Biochemist: The target is the CRISPR-associated endoribonuclease Cas2 from Bacillota.

Its sequence is: MSGKMKYYLVCYDIREPKRWKKCFRLMKGYGERIQYSVFQCYLSERAMAQLRWELAKILSKEDSLLIAPIYAPDQNKIIQWNMSAEWSPDRERFKTL

The starting minibinder is: QVVVVFVSPRLIEMLERVYRGIRRELPELERRGLEGSARYAFKRALARTLRDIIEERRARRRQ

Here is the predicted structure of the unmutated complex.
């Protein structure tokens, strides 16, 4: 199956407080907060598609949304994607971020 | 790849603050000997992603 997990940055700027609270509650179920409106998520393509669909139901045309993959290979060598360093991979820690 | 609905200057300012925070955090992790950890690798990847987004927006403004 091609349900590989990827890291995503999800950030938004929602002006209306009630929509902001709805989005915040939604995002807590999908990822880890970095700042009030900035999340890091570890999701399959299917889960990201579901998140996008749910965000679209909350957001208004005046709101800002950016979703970007955080580029990191998911193989044993994922730590070396920044070729400036050689590190040991930490096999167990990404899920608890 | 990137999904963008509308990117306001305010959203870019938020990303810049996150980026600066991570840039301060990375040396702290290095002092603790955590360069080999998954957390450190992730923070570096995130910082690179943020920098690319911010620089792309700055290049557009210079046109």
């Amino acid at each position: 199956m091609s349900g590989k997990m990827k890291y995503y940055l999800v950030c938004y700027d929602i002006r209306e407080p009630k929509r902001w609270k709805k989005c915040f509650r939604l995002m807590k179920g999908y990822g880890e907060r970095i700042q009030y409106s900035v999340f890091q998520c570890y999701l399959s393509e299917r889960a990201m598609a579901q998140l996008r669909w749910e965000l679209a139901k909350i957001l208004s045309k005046e709101d800002s949304l950016l979703i970007a993959p955080i580029y990191a290979p998911d193989q044993n060598k994922i730590i070396q994607w920044n070729m400036s360093a050689e590190w040991s991979p930490d096999r167990e820690r990404f899920k608890t971020l | 790849q990137v999904v963008v609905v509308f990117v306001s200057p305010r959203l870019i300012e938020m990303l810049e603050r996150v980026y600066r925070g991570i840039r301060r955090e990375l040396p702290e992790l290095e002092r603790r000997g955590l360069e080999g950890s998954a957390r450190y690798a992730f923070k570096r990847a995130l910082a690179r992603t943020l920098r690319d987004i911010i620089e792309e927006r700055r290049a557009r403004r210079r046109q």

Structural biologist: Every structure and binding effect here is computed, not measured.

Biochemist: Step 1 makes the binder mutations R10->M, L15->I and F42->T. What happens?

Structural biologist: Predicted affinity falls. In the baseline, our best design so far, R10 forms a salt bridge with target D13, L15 touches target C11, and F42 rests against target Y7, Q40 and I70. The variant cannot be placed reliably, but losing the charge or the ring may matter.

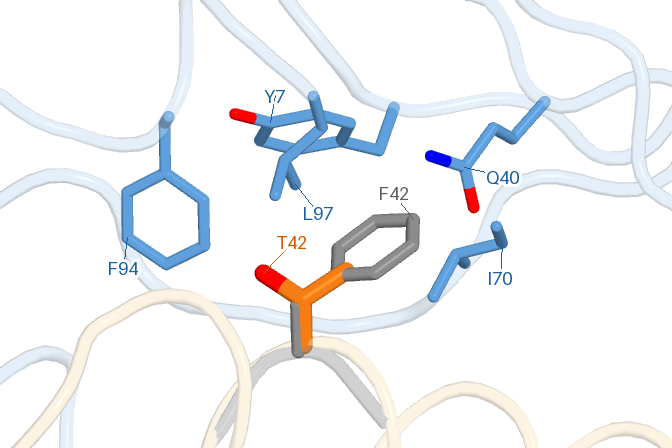
F42->T overlaid on the baseline pose near target Y7, Q40 and I70, with the old side chain gray, the new one orange and target residues blue. Each close-up shows one of several predicted models, with close polar atoms joined by dashes; some don't hold up in repeat predictions, and the text doesn't count them.

Biochemist: And step 2, with R10->Q, L15->A, F42->I and R48->K?

Structural biologist: It is far less likely to bind, by the model. The same interface positions change, along with R48, which has no lasting target contact. The pose is uncertain, though smaller side chains at 15 and 42 could leave hydrophobic surface uncovered.

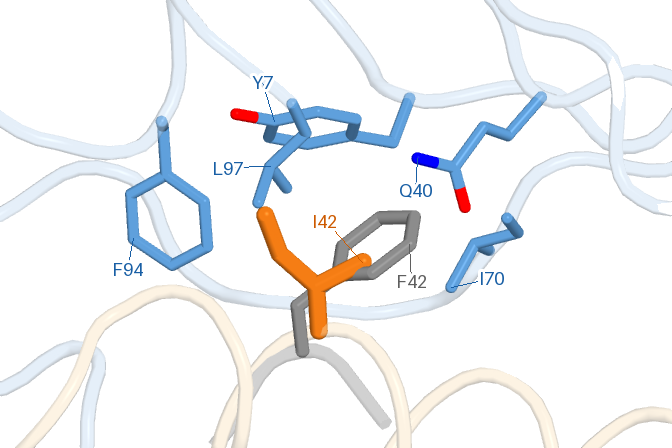
F42->I overlaid on the baseline pose, beside target Y7, Q40 and I70.

Biochemist: Step 3 is I53->W alone.

Structural biologist: That is predicted to be harmful. I53, in the binder's second helix, lies against target L66. No dependable pose emerges with tryptophan, whose rigid rings may be too bulky there.

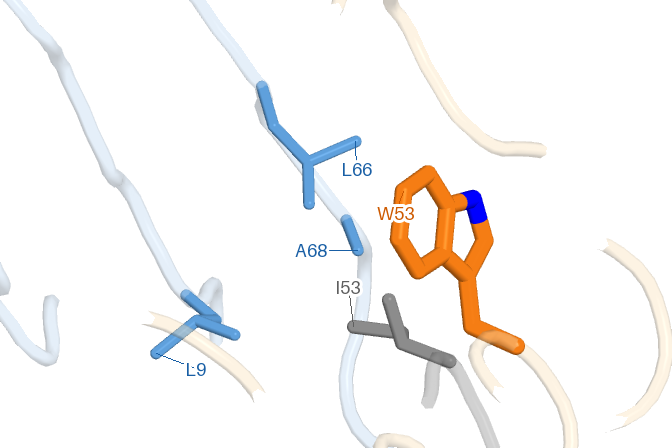
I53->W beside target L9, L66 and A68.

Biochemist: What about R10->Y, R44->N and I53->M in step 4?

Structural biologist: Predicted affinity is much lower, and the new contacts are unclear. Tyrosine cannot keep the salt bridge to target D13, and flexible methionine may suit target L66 less well than isoleucine. Binder R44 has no regular partner on the target.

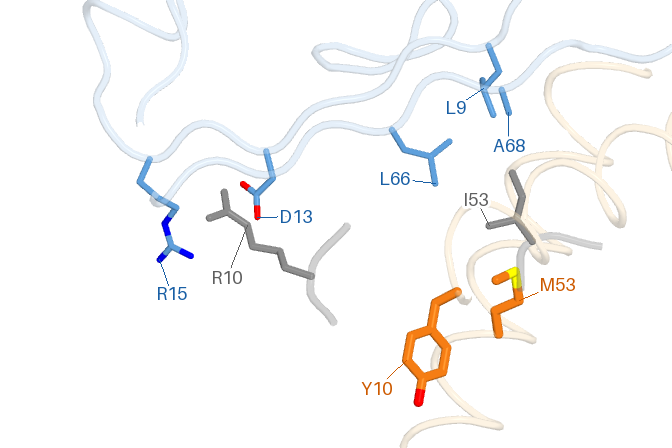
R10->Y and I53->M overlaid on the baseline pose, with target D13, R15 and L66.

Biochemist: Step 5 combines R10->H, L15->Y and E35->V.

Structural biologist: The set is computed to be strongly unfavorable, with no trustworthy pose. Mostly neutral histidine may be a poor partner for target D13, and tyrosine could crowd target C11. Binder E35 sits in a loop without stable target contacts.

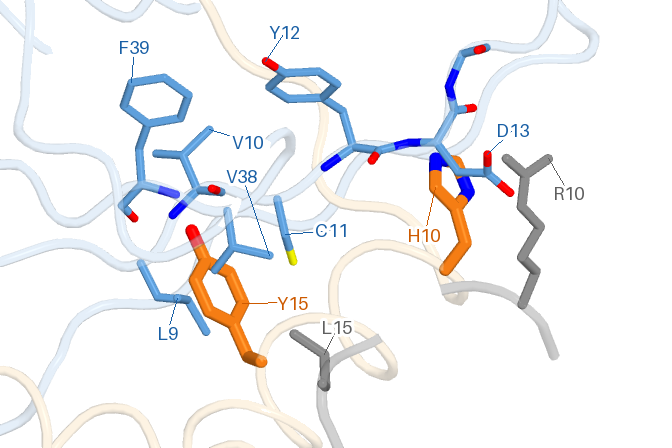
R10->H and L15->Y overlaid on the baseline pose, near target C11, D13 and V38.

Biochemist: How does step 6 fare, with L11->E, V18->P and E35->D?

Structural biologist: Predicted affinity falls sharply. In the baseline's first helix, L11 nestles against target C11, Y12 and S64, and V18 against target I34, Q35 and V38. The variant's placement is unresolved, but a buried charge and a helix-breaking proline are both plausible costs.

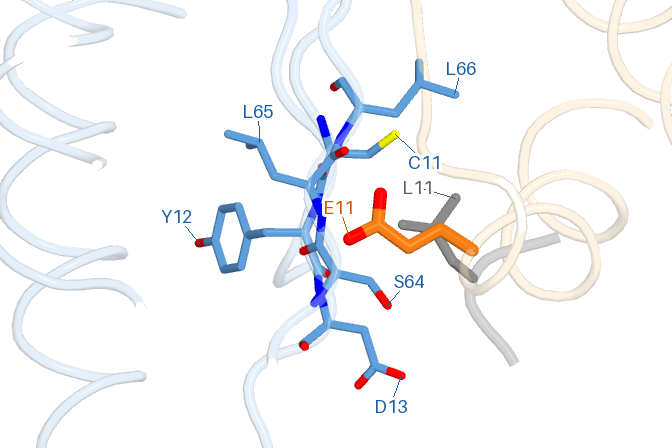
L11->E overlaid on the baseline pose, among target C11, Y12 and S64.

Biochemist: Step 7 changes only A45->F.

Structural biologist: By the model, that design is less likely to bind. A45, in the second helix, just grazes target I70 and Y71. The phenylalanine's contacts are uncertain; perhaps there is too little room for a ring.

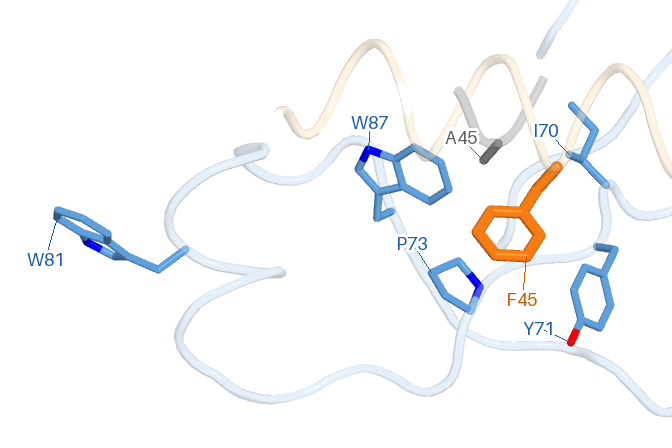
A45->F near target I70, Y71, P73 and W81.

Biochemist: And E35->D by itself, in step 8?

Structural biologist: It is predicted to be harmless, with no gain. The pose shifts, but neither acid holds a target contact. This suggests that step 6 suffers from its other mutations. The starting design remains the baseline.

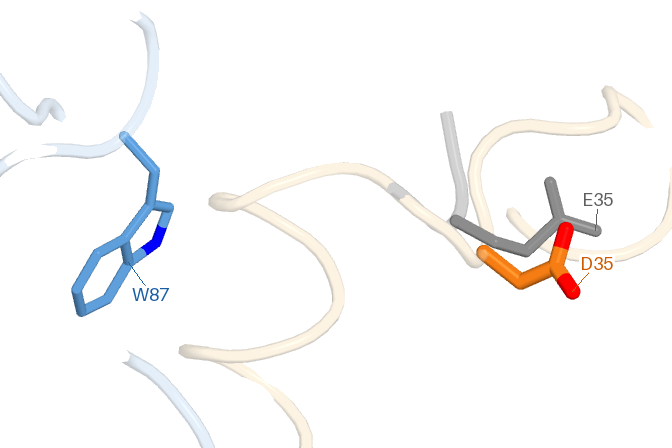
E35->D with target W87.

Biochemist: Step 9 brings V3->E, V18->Y and A38->E.

Structural biologist: Predicted affinity is lower. On the binder's strand, E3 keeps the backbone hydrogen bond to target I67 and adds a salt bridge to target R52. Binder Y18 still meets target I34 and Q35 but loses V38, while binder E38 finds no steady partner. The pose shifts, and a poorly fitting tyrosine might outweigh the new bridge.

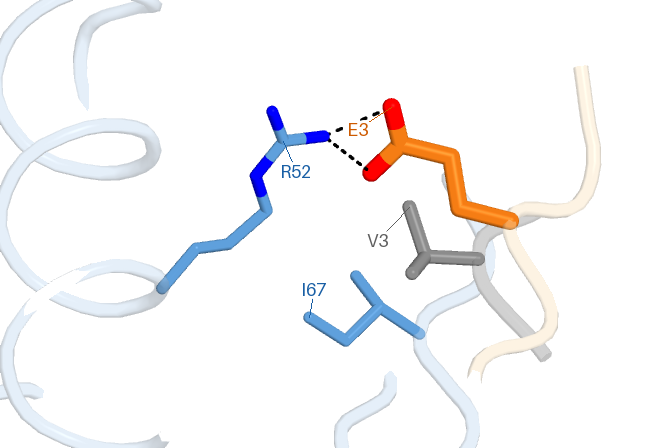
V3->E beside target R52 and I67.

Biochemist: What does L15->F do in step 10?

Structural biologist: It is predicted to be very harmful. Leucine contacts target C11, whereas the phenylalanine variant has no convincing placement. Both residues are hydrophobic, so size or shape is the likely problem.

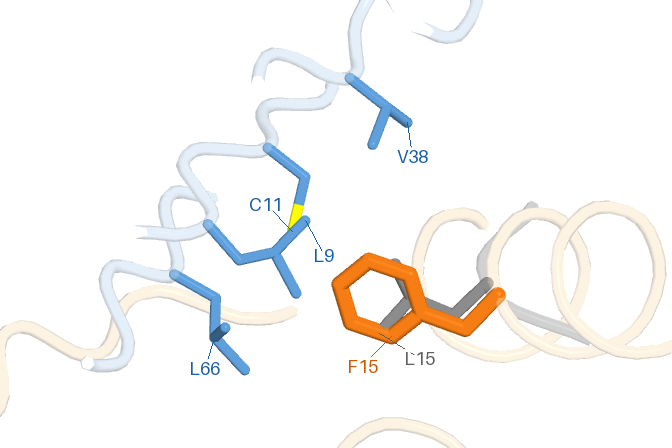
L15->F overlaid on the baseline pose, among target L9, C11, V38 and L66.

Biochemist: Step 11 is F6->N.

Structural biologist: Predicted affinity rises, and this becomes the baseline. In the loop after the binder's strand, F6 leans on target S64 and makes backbone hydrogen bonds to S64 and L65. Asparagine keeps only the S64 bond of these, but adds hydrogen bonds to the backbone of target E62 and D63. Its amide seems better suited to this polar loop. As the pose shifts, binder L11, A38 and A45 also gain contact with target L65, W81 and A72, respectively.

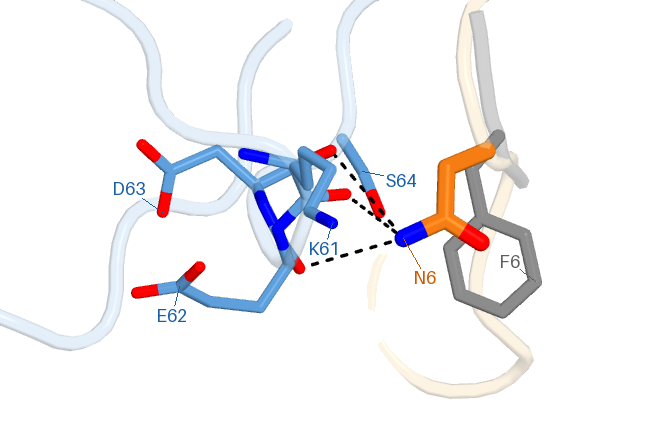
F6->N beside target K61, E62, D63 and S64.

Biochemist: And R24->A in step 12?

Structural biologist: Predicted affinity is about the same, so the baseline stays. Neither side chain at this first-helix position consistently reaches the target.

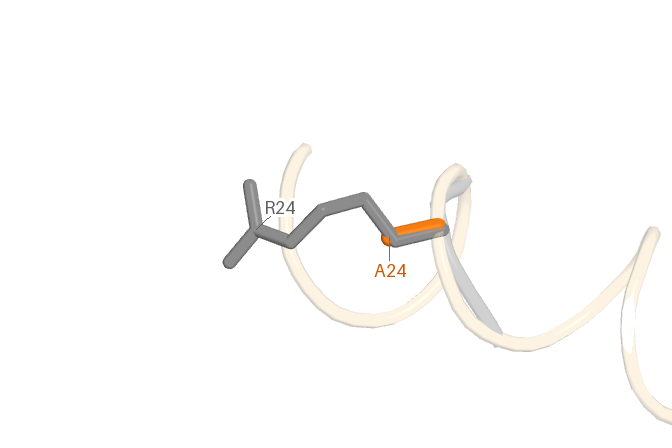
R24->A, with the old binder overlaid on the new pose and no target residue near enough to draw.

Biochemist: Step 13 has Q1->K, V3->I, N6->G and A38->G.

Structural biologist: Together they are computed to be neutral, and are not kept. K1, like glutamine, only brushes the target, while I3 gains contact with target R52. G6 loses the bonds to target E62 and D63, and G38 loosens the contact with target W81. Gains may offset losses, or removing phenylalanine may be part of the benefit in step 11.

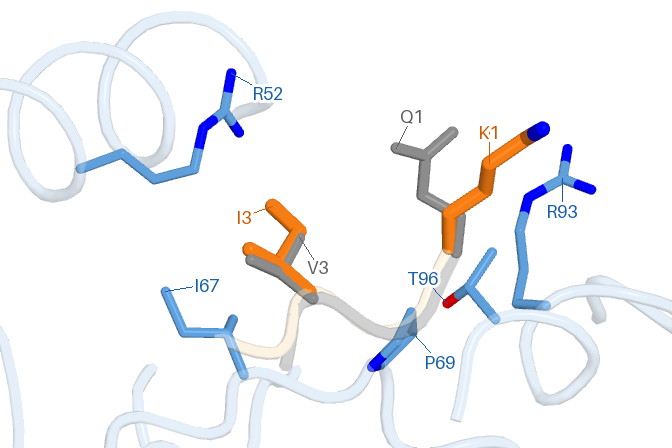
V3->I and Q1->K near target R52, I67 and P69.

Biochemist: What comes of V5->A, L11->F and M14->F in step 14?

Structural biologist: Predicted affinity hardly changes, and the baseline stands. A5 retains the backbone bond to target L65. F11 keeps leucine's neighbors and adds target D13, and F14 firms up a glancing contact with target V38. However, the pose shifts and binder S8 loses its hydrogen bonds to target D13 and S64, possibly cancelling the extra packing.

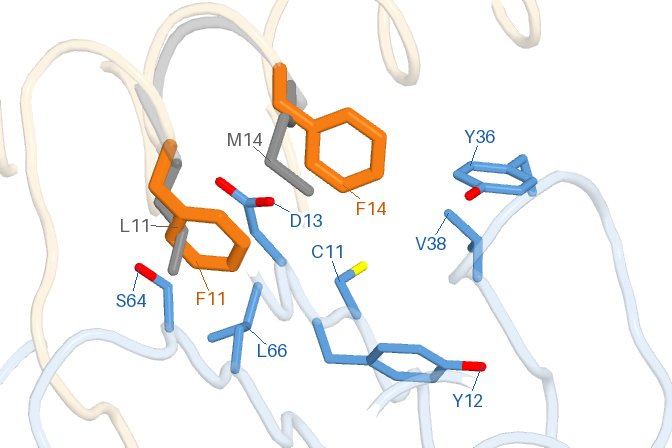
L11->F and M14->F near target C11, D13 and V38, with the old binder overlaid on the new pose.

Biochemist: Step 15 combines V3->E, V4->I and V7->P.

Structural biologist: The combination is predicted to be helpful and is carried forward. E3 adds a salt bridge to target R52 while preserving the backbone bond to I67. I4 settles against target L66, which valine only skims. P7 has little target contact, like V7, and binder S8 loses its backbone bond to target S64. Charge pairing and fuller packing could explain the gain, but V3->E also appears in step 9, so its bridge guarantees nothing.

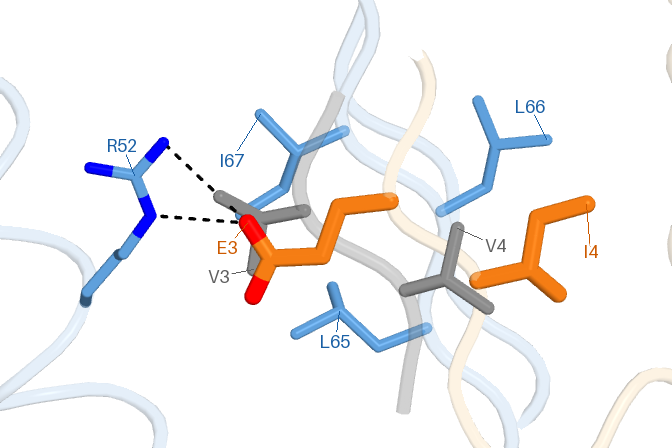
V3->E and V4->I with target R52, L65, L66 and I67.

Biochemist: And step 16, with Q1->S, G21->D, I22->V and K43->L?

Structural biologist: Predicted affinity is higher, making this the baseline. S1 makes a backbone hydrogen bond to target Y71, which glutamine only grazes. The other positions previously lack stable contacts; now V22 rests on target W81, L43 brushes it, and D21 skims target M83. In the shifted pose, binder M14, V18 and E25 gain target V38, W81 and M83, respectively, although binder L11 loses target Y12. Better coverage of W81 may help, but no mutation is isolated.

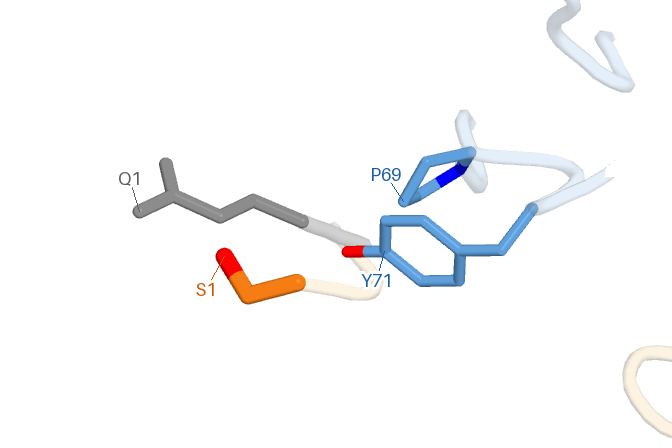
Q1->S beside target P69 and Y71.

Biochemist: Step 17 makes V2->I, V5->I and R60->M.

Structural biologist: That is computed to be highly unfavorable, so the baseline holds. I2 keeps target A68 but loses L66, I5 adds packing against target L65, and position 60 remains without a steady contact. The pose moves, separating binder L11 from target L65 and binder M14 from target C11 and V38, despite some gains elsewhere. Added bulk around the strand may displace the first helix.

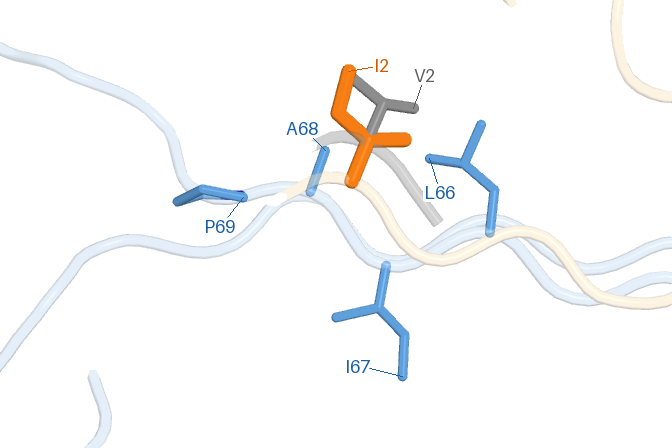
V2->I near target L66, I67, A68 and P69.

Biochemist: Which design is best overall?

Structural biologist: The one from step 16, with far higher predicted affinity than the start and a confidently modelled interface. It carries Q1->S, V3->E, V4->I, F6->N, V7->P, G21->D, I22->V and K43->L.

Its sequence is: SVEIVNPSPRLIEMLERVYRDVRRELPELERRGLEGSARYAFLRALARTLRDIIEERRARRRQ

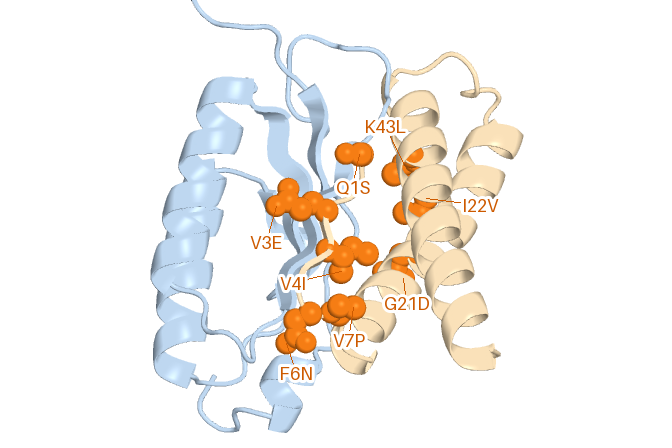
The final complex, with the target pale blue, the binder pale orange and side chains that differ from the start as orange spheres.

Biochemist: So what does this target want from a binder?

Structural biologist: The predictions favor a short strand whose positions 3 and 5 pair with the backbone of target I67 and L65. A small polar residue at 6 suits the target's K61 to S64 loop; F6->N is the only gain traced to a single mutation. Glutamate at 3 facing target R52, isoleucine at 4 on target L66 and valine at 22 on target W81 are favored within combinations.

On the helices, the predictions favor aliphatic side chains at 11, 14, 15 and 18 over the target's C11, I34 and V38 surface, although phenylalanines at 11 and 14 are tolerated together. The best design also keeps an aromatic ring at 42 and leucine at 46 against target I70, alanine at 45, and isoleucine at 53 on target L66.

They disfavor large rings at binder positions 15, 45 and 53. Less certainly, since these changes come in groups, they argue against replacing binder R10 or F42, charging position 11, putting proline or tyrosine at 18, and enlarging 2 and 5 together.